Designing a minibinder for a Desulfosporosinus hydrolase

The surface the binder covers is a mostly helical patch on a Desulfosporosinus protein of the HAD-superhydrolase, subIA, variant 3 family. Nonpolar and charged side chains lie close together there.

Target sequence: MIRAAIFDLDELIIDLEKIHKAAERQICSDYGHSFDSLSEGLRFKSSGLRENDILERIKQELELPAPLSEMILRKQALFADMMIDEILQPMPGVFETINSLQAHGFGLALTSSGSRPRVEMVLERLGLLDSFDITVCGEDVRHGKPNPEPYRLTAERLKISPLEGVVFEDADVGVQSAKAAGLWCIGVPNTAAATRQTLYDADLVLPDLTHFTLDLLERFR

Starting binder, 64 residues: MSEKEKERERLSKELKKEIFKAAERGDHEIGQELLQARIDVYLADEKTLDKALEVAKRVLKKAQ

A model of the two together, with the target as the first chain:
């Protein structure tokens, strides 16, 4: 019986892909390179990976002499600046889904590859800072998605067995991570994203969260 | 725009400039302090704005 719901953040609760890519483009430009010179993996297939792992790969591919810590600080500042000017909207059905789960006594958790300060800033802007019992961020794990560690740690902190939890994910690496952790997974594609995701290993795929109802959780027995 | 909102915007821009300077010289510790101060100025409400502006000015002086 499902007792807890675990949410990804980026491109599941809120679409931040454009802002992340804009910041990455600016990083490349600041160091005298074009984002378009990066590998296909970095340009199109980095969804769900940890921000600092992405920056380290950019540094490696472009052979940048700058320390990773400098690049991290620049990315954090650029992202914060871009967020100041944005009107943030949750993905469709997110608030209704969270509210319905809370009203029915489900444990709620967030599992994000993002840094804790960024995750908290985004959640505060959305009015969701206090909505999750457990939050696991990129710094909390040794290995990021698709490794099972982020979702395994989340289930551990929720004090559930994996079969009592359902993950909401939009990215293939996130689905892989959740399934490797033994959890149920509902895939929710971000059809506006440039990055193609198959969600092949998800147990159920919804077009967006306006299609979610609690009755769907009875399918995971 | 109120005088406090004008000061919020001014300090936010100055904080951004100093964050990039700190990053370039490898001063990671002051760079993180400046970043946190800028985030606090951005997120401040009417109850917390005066404190956030005061902290931002102090961190800027430390960085300069």
């Amino acid at each position: 019986m499902i007792r807890a719901a675990i949410f990804d953040l980026d491109e599941l609760i809120i679409d931040l892909e454009k802002i992340h890519k804009a910041a990455e483009r600016q990083i490349c430009s600041d160091y005298g390179h074009s984002f378009d010179s990066l590998s296909e993996g970095l340009r199109f297939k980095s969804s769900g990976l940890r921000e600092n792992d992405i920056l380290e790969r950019i540094k490696q591919e472009l052979e940048l002499p700058a320390p990773l810590s400098e690049m991290i600080l620049r990315k954090q500042a650029l992202f914060a600046d871009m967020m100041i000017d944005e009107i943030l909207q949750p993905m469709p059905g997110v608030f209704e889904t969270i509210n319905s789960l809370q009203a029915h006594g489900f444990g709620l958790a967030l599992t994000s590859s993002g840094s804790r300060p960024r995750v908290e800033m985004v959640l505060e802007r959305l009015g969701l800072l206090d909505s999750f019992d457990i939050t696991v961020c990129g710094e909390d794990v040794r290995h990021g998605k698709p490794n099972p560690e982020p979702y395994r740690l989340t289930a551990e902190r929720l004090k559930i067995s994996p079969l009592e939890g359902v993950v909401f994910e939009d990215a293939d690496v996130g689905v892989q991570s959740a399934k490797a952790a033994g959890l149920w997974c509902i895939g929710v594609p971000n059809t506006a994203a440039a990055t193609r995701q198959t969600l092949y290993d998800a147990d159920l795929v919804l077009p967006d969260l306006t299609h979610f109802t609690l009755d769907l959780l009875e399918r995971f027995r | 725009m109120s005088e406090k909102e004008k000061e919020r915007e001014r300090l936010s821009k100055e904080l951004k400039k100093e964050i990039f300077k700190a990053a370039e010289r490898g001063d990671h510790e002051i760079g993180q302090e400046l970043l946190q101060a800028r985030i606090d100025v951005y997120l401040a409400d009417e109850k917390t704005l005066d404190k956030a502006l005061e902290v931002a000015k102090r961190v800027l002086k430390k960085a300069q």

All structures and binding outcomes here come from computation, not experiment. The starting binder, which has no reliably modelled position on the target, is our first working design. Each step makes replacements in the working design, and only a variant predicted to bind better takes its place.

1. Do K16->Y and I19->V in the binder's first helix, with R38->K in its second, impair binding? Prediction: Yes, computed binding is impaired. Neither design settles into a trustworthy pose, so contacts cannot explain the difference. We keep the starting sequence.

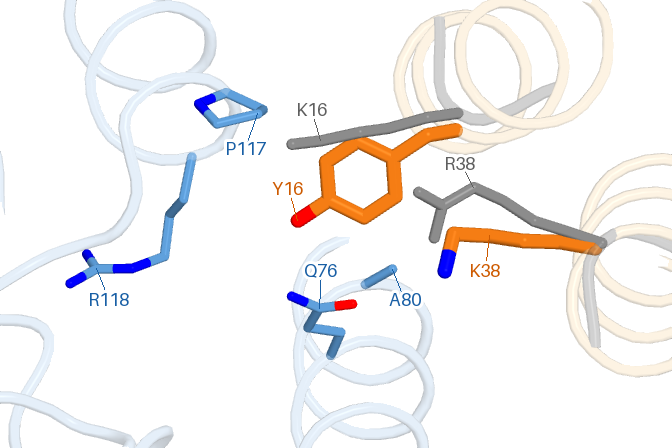
K16->Y and R38->K near target Q76, A80, P117 and R118, with the old binder laid onto the new pose, old side chains gray, new ones orange and target residues blue. The close-ups each come from a single predicted structure, whose polar contacts are dashed; the description keeps to bonds found in a majority of the models.

2. Is a colleague right to think that A23->Y and E24->R in the first helix, with R38->S in the second, make a poorer binder? Prediction: Yes, the variant is expected to bind more poorly. Its placement is again uncertain, and no single replacement can be blamed.

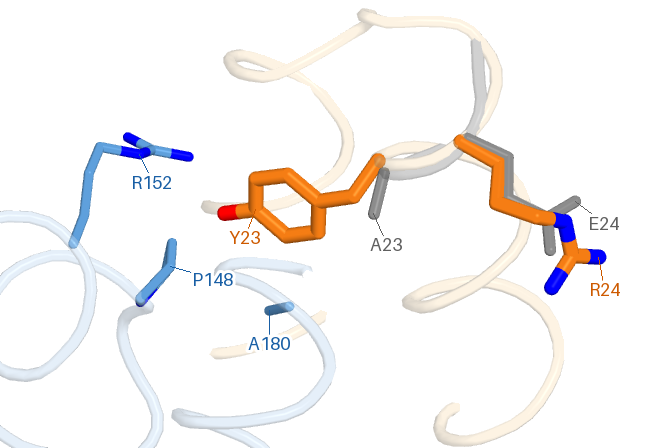
A23->Y and E24->R near target P148, R152 and A180, with the old binder laid onto the new pose.

3. Would you expect Q32->Y, in the second helix, to loosen the binder's hold? Prediction: Yes, the modelled hold loosens. An aromatic ring replaces an amide, but there is no dependable interface in which to interpret the change.

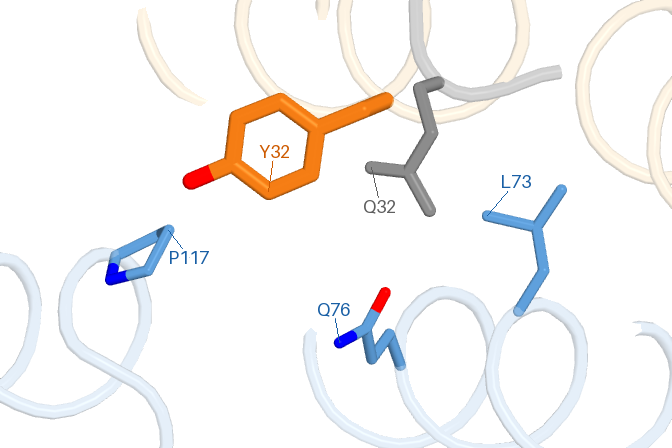
Q32->Y with target L73, Q76 and P117.

4. Is the variant with H28->I, R38->L and Y42->V, all in the second helix, a stronger binder than the working design? Prediction: Yes, stronger, and a credible pose now appears. I28 rests against target S69, L38 against target A80, and V42 against target M83 and I84. Together they probably form a nonpolar stripe that suits the target helix, though this step cannot divide the credit. All three enter the working design.

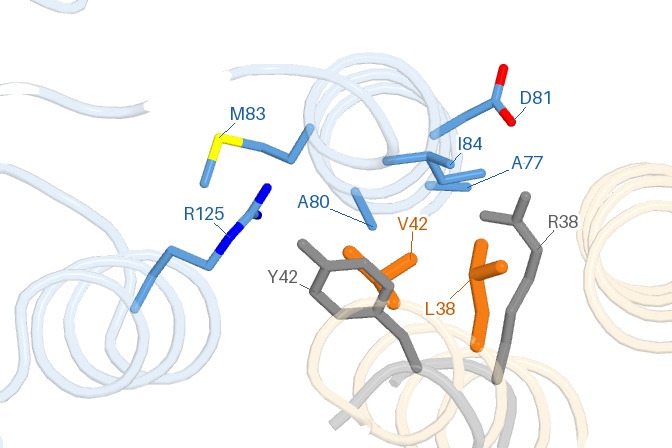
Y42->V and R38->L with target A77, A80, M83 and I84.

5. Do I28->L, Q32->V and L35->N, along the second helix, impair binding? Prediction: Yes, computed binding is severely impaired. Beforehand, I28 meets target S69, Q32 grazes target L73, and L35 lies against target Q76. Afterward, the binder has no clear placement. A polar asparagine within the nonpolar stripe is a plausible cause, but the other replacements may contribute.

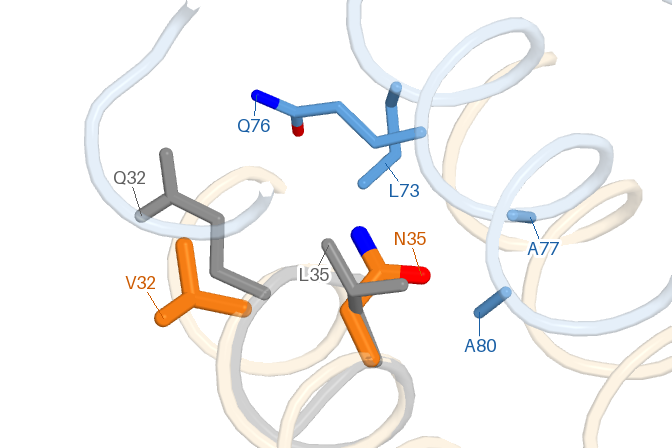
L35->N and Q32->V laid onto the earlier pose, with target L73, Q76, A77 and A80.

6. Is it true, as a colleague suggests, that L38->S binds more poorly than the working design? Prediction: Yes, far more poorly. Leucine in the second helix covers target A80, whereas serine leaves the pose unresolved. An alanine offers only a methyl group, and a short, polar serine probably cannot reach and bury it.

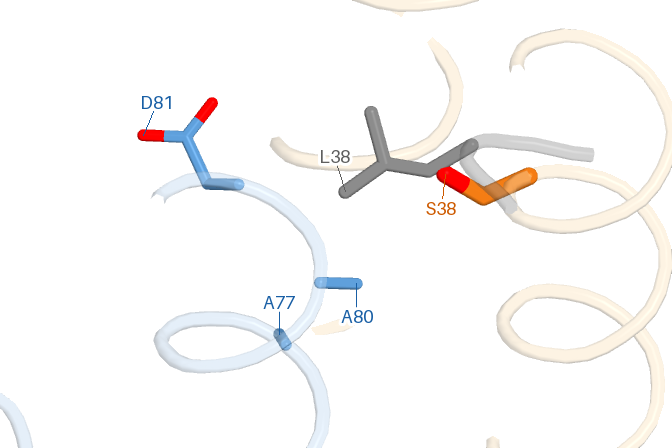
L38->S with target A77, A80 and D81.

7. Would you expect L38->E, at the same position, to loosen the hold? Prediction: Yes, the modelled hold loosens, though less than with serine. The fit against target A80 again gives way to an uncertain pose. Glutamate has more reach, but would bring a negative charge to a nonpolar spot near target D81. Both results suggest that this position needs a hydrophobic side chain, and L38 stays.

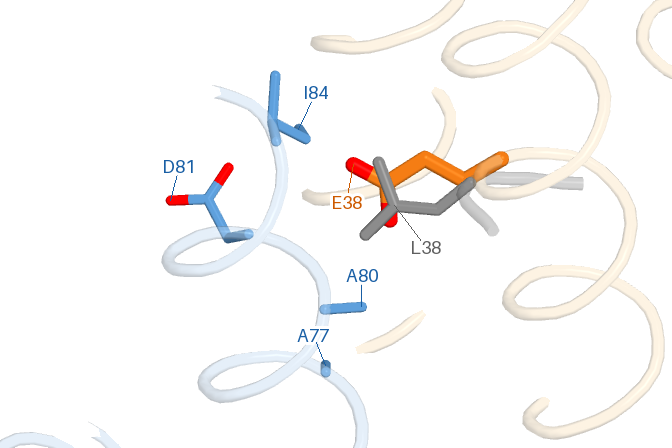
L38->E with target A77, A80, D81 and I84.

8. Is the first-helix variant with I19->L, F20->W and E24->K a stronger binder? Prediction: No, much weaker. In the working design, I19 contacts target L73 and A77, F20 leans on target R74 and L78, and E24 forms a salt bridge with that same arginine. The variant cannot be placed reliably. Lysine may repel the arginine and tryptophan may crowd it, but these effects are not separated.

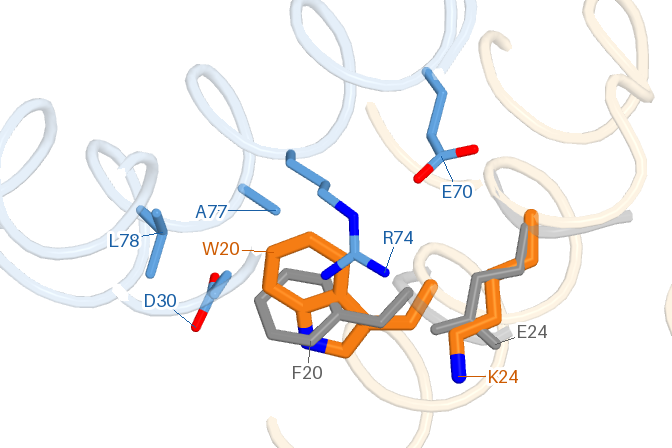
F20->W and E24->K with target E70, R74, A77 and L78.

9. Does L35->Q, in the middle of the second helix, impair binding? Prediction: Yes, computed binding falls sharply. Leucine sits against target Q76, while glutamine yields no settled pose. Since the two are similar in size, polarity is the likely problem, which supports our suspicion about asparagine in step 5.

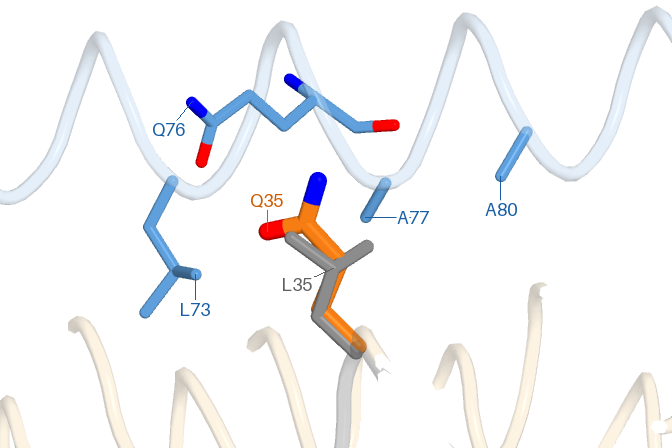
L35->Q laid onto the earlier pose, with target L73, Q76, A77 and A80.

10. A colleague thinks that K16->Y alone makes a poorer binder; do you agree? Prediction: Yes, the variant is expected to bind more poorly. From the first helix, K16 lies against target D81 and forms a salt bridge with it. With tyrosine, the placement becomes doubtful. The lost charge, the bulky and rigid ring, or both could be responsible.

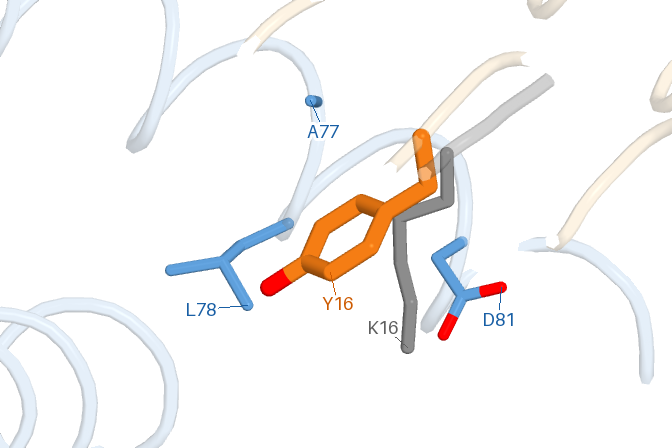
K16->Y with target A77, L78 and D81.

11. Would you expect A23->H, late in the first helix, to loosen the hold? Prediction: Yes, the modelled hold loosens greatly. Alanine tucks against target E70 and L73, and histidine leaves no convincing pose. The helices probably approach too closely here to admit a ring.

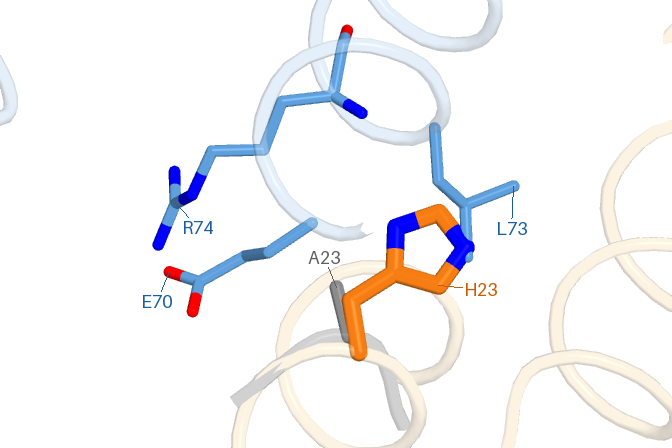
A23->H laid onto the earlier pose, with target E70, L73 and R74.

12. Is the variant with G31->L, in the second helix, a stronger binder? Prediction: No, far weaker. Glycine only brushes target L73, which might suggest a gap to fill, yet the leucine variant loses its defined placement. The lack of a side chain may be what lets the target's leucine sit close.

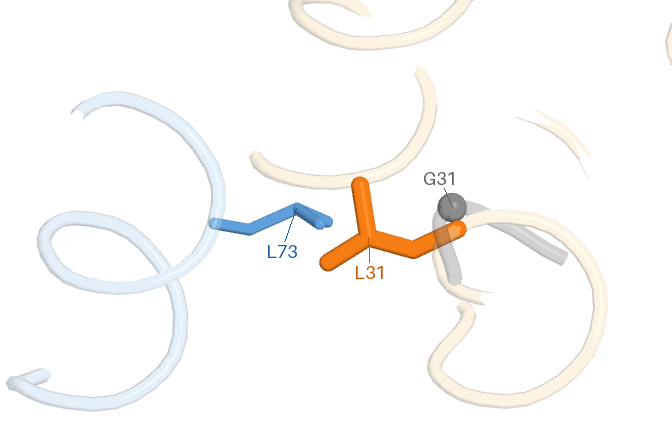
G31->L laid onto the earlier pose, with target L73.

13. Do F20->L and E24->D in the first helix, with L35->F in the second, impair binding? Prediction: Yes, computed binding is impaired. L20 meets target A77 instead of R74 and L78, D24 keeps the salt bridge to target R74, and F35 reaches target P117 as well as Q76. Elsewhere, binder L43 gains target E120 but loses R125, while binder A23 and V42 lose target E70 and I84, respectively. These scattered changes suggest that the binder shifts into a poorer fit. The working design remains that of step 4.

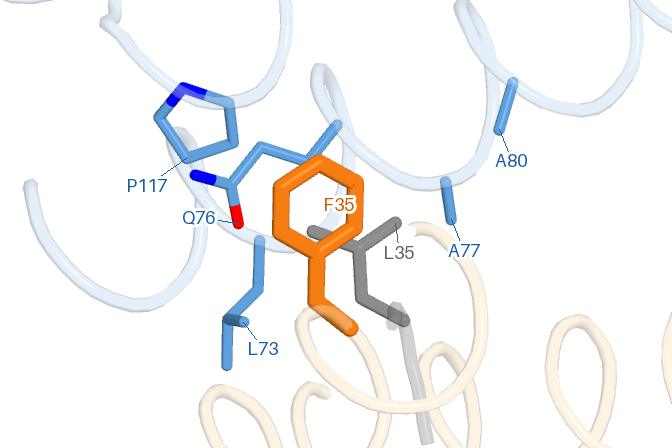
L35->F with target L73, Q76, A77, A80 and P117.

14. Is a colleague right that L43->I, late in the second helix, makes a poorer binder? Prediction: No, it is expected to bind far more strongly. Leucine contacts target M121, E124 and R125. Isoleucine keeps M121 and E124, and neighboring binder V42 gains target A80 and M121. Moving the side chain's branch toward the backbone may let this end of the helix seat more snugly. I43 is carried forward.

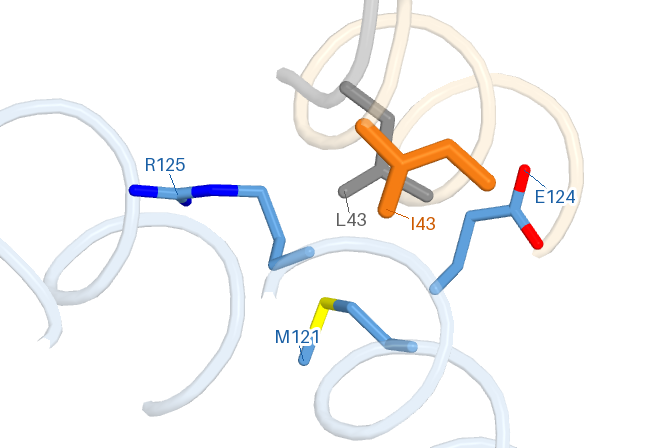
L43->I with target M121, E124 and R125.

15. Would you expect S12->A, in the first helix, to loosen the hold? Prediction: No, the modelled hold tightens. Serine skims target I84, and alanine lightly touches target D81 and I84, so contacts explain little. Alanine favors helices and has no hydroxyl to bury, and either property may help. A12 joins the working design.

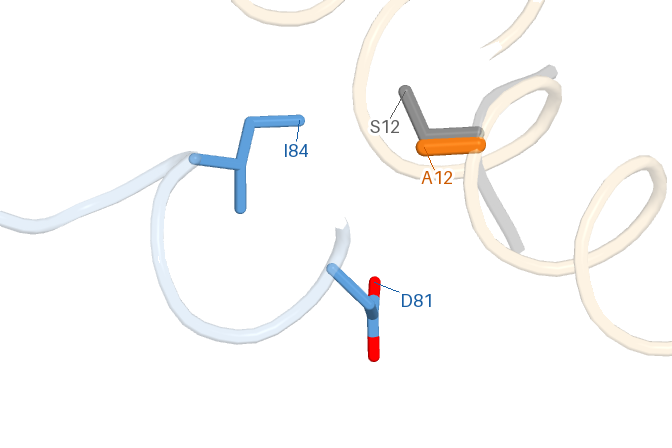
S12->A with target D81 and I84.

16. Is Q32->Y, made in the present working design, a stronger binder? Prediction: No, about equivalent. Tyrosine lies against target L73, which glutamine only grazes, but the fuller contact brings no clear computed benefit, so Q32 stays. The same replacement is unfavorable in step 3, a reminder that the surrounding sequence matters.

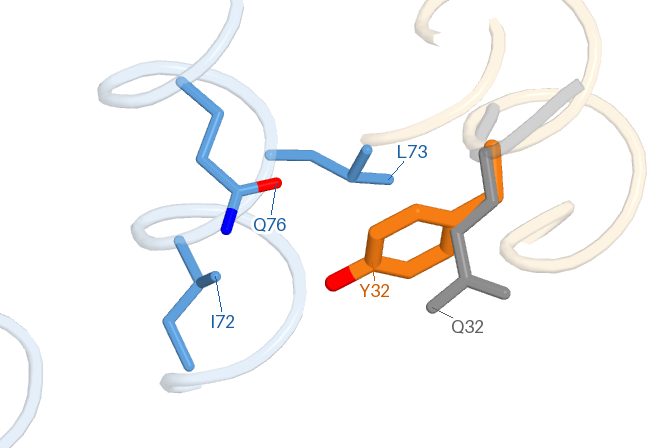
Q32->Y with target I72, L73 and Q76.

17. Does V41->L, in the second helix, impair binding? Prediction: No, computed binding improves. Valine has no lasting contact with the target, while leucine just reaches target I84. Meanwhile, target R125 passes to binder V42 from binder I43, whose contact with it seems to come and go between models. With so little direct contact, the gain may reflect a steadier or better seated helix. We keep L41.

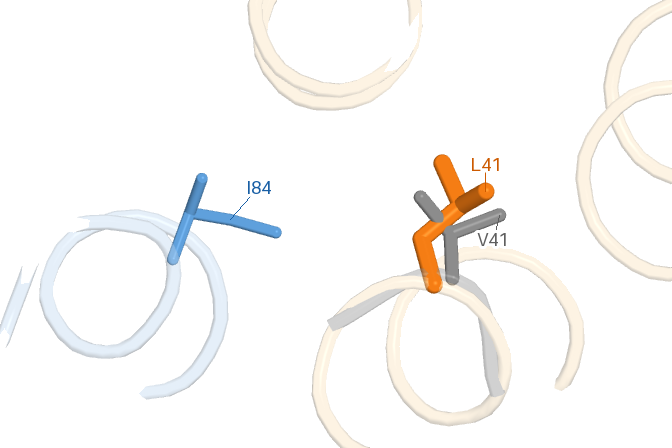
V41->L with target I84.

18. Is it true, as a colleague thinks, that E9->K and K16->L in the first helix, with Q32->Y in the second, make a poorer binder? Prediction: No, the variant is expected to bind more strongly. E9 puts a negative charge beside target D85, whereas K9 forms a salt bridge with it. L16 gives up the salt bridge to target D81 but still touches target A77 and D81 and adds L78, so lost charge alone seems unlikely to explain step 10. Y32 covers target L73 and hydrogen-bonds to target Q76. Binder K13 also gains contact with target D81, and binder L35 with target L73 and A77. The improvement belongs to the combination, and all three replacements are kept.

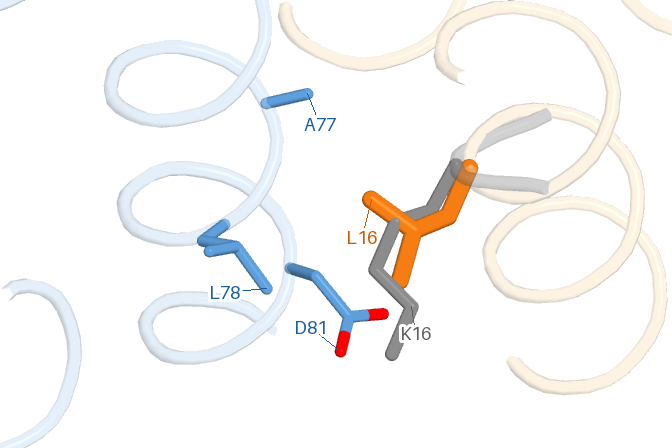
K16->L with target A77, L78 and D81.

The best design is the one from step 18, carrying E9->K, S12->A, K16->L, H28->I, Q32->Y, R38->L, V41->L, Y42->V and L43->I. Its interface is modelled with confidence, and it is predicted to bind far better than the start.

Final sequence: MSEKEKERKRLAKELLKEIFKAAERGDIEIGYELLQALIDLVIADEKTLDKALEVAKRVLKKAQ

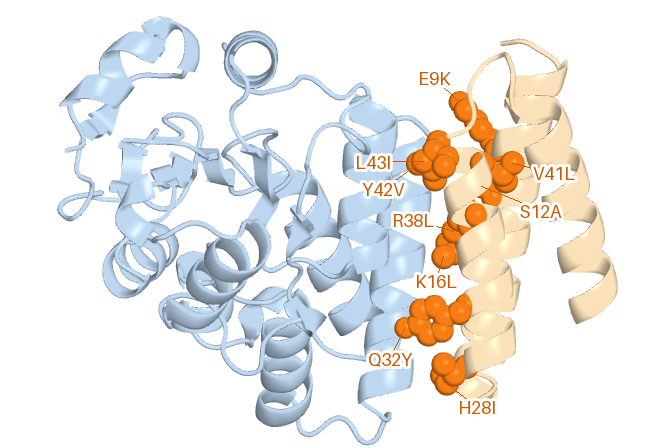
The whole final complex, with the target pale blue, the binder pale orange and side chains that differ from the start as orange spheres.

What does this target want from a binder? The predictions favor two helices that present a nonpolar face to target L73, A77, L78, A80, M83, I84 and M121. Binder L16, I19 and F20 supply one side, and binder L35, L38, I39, V42 and I43 the other, with I28 and Y32 extending it to target S69 and Q76. Single replacements give the clearest support to leucine at binder positions 35, 38 and 41, isoleucine at 43, and small residues at 12, 23 and 31.

Around that face, the predictions favor complementary charges, with binder K9, K13 and E24 opposite target D85, D81 and R74, although none of these pairs is tested alone. They disfavor polar side chains at binder positions 35 and 38, added bulk at 23 and 31, and tyrosine at 16.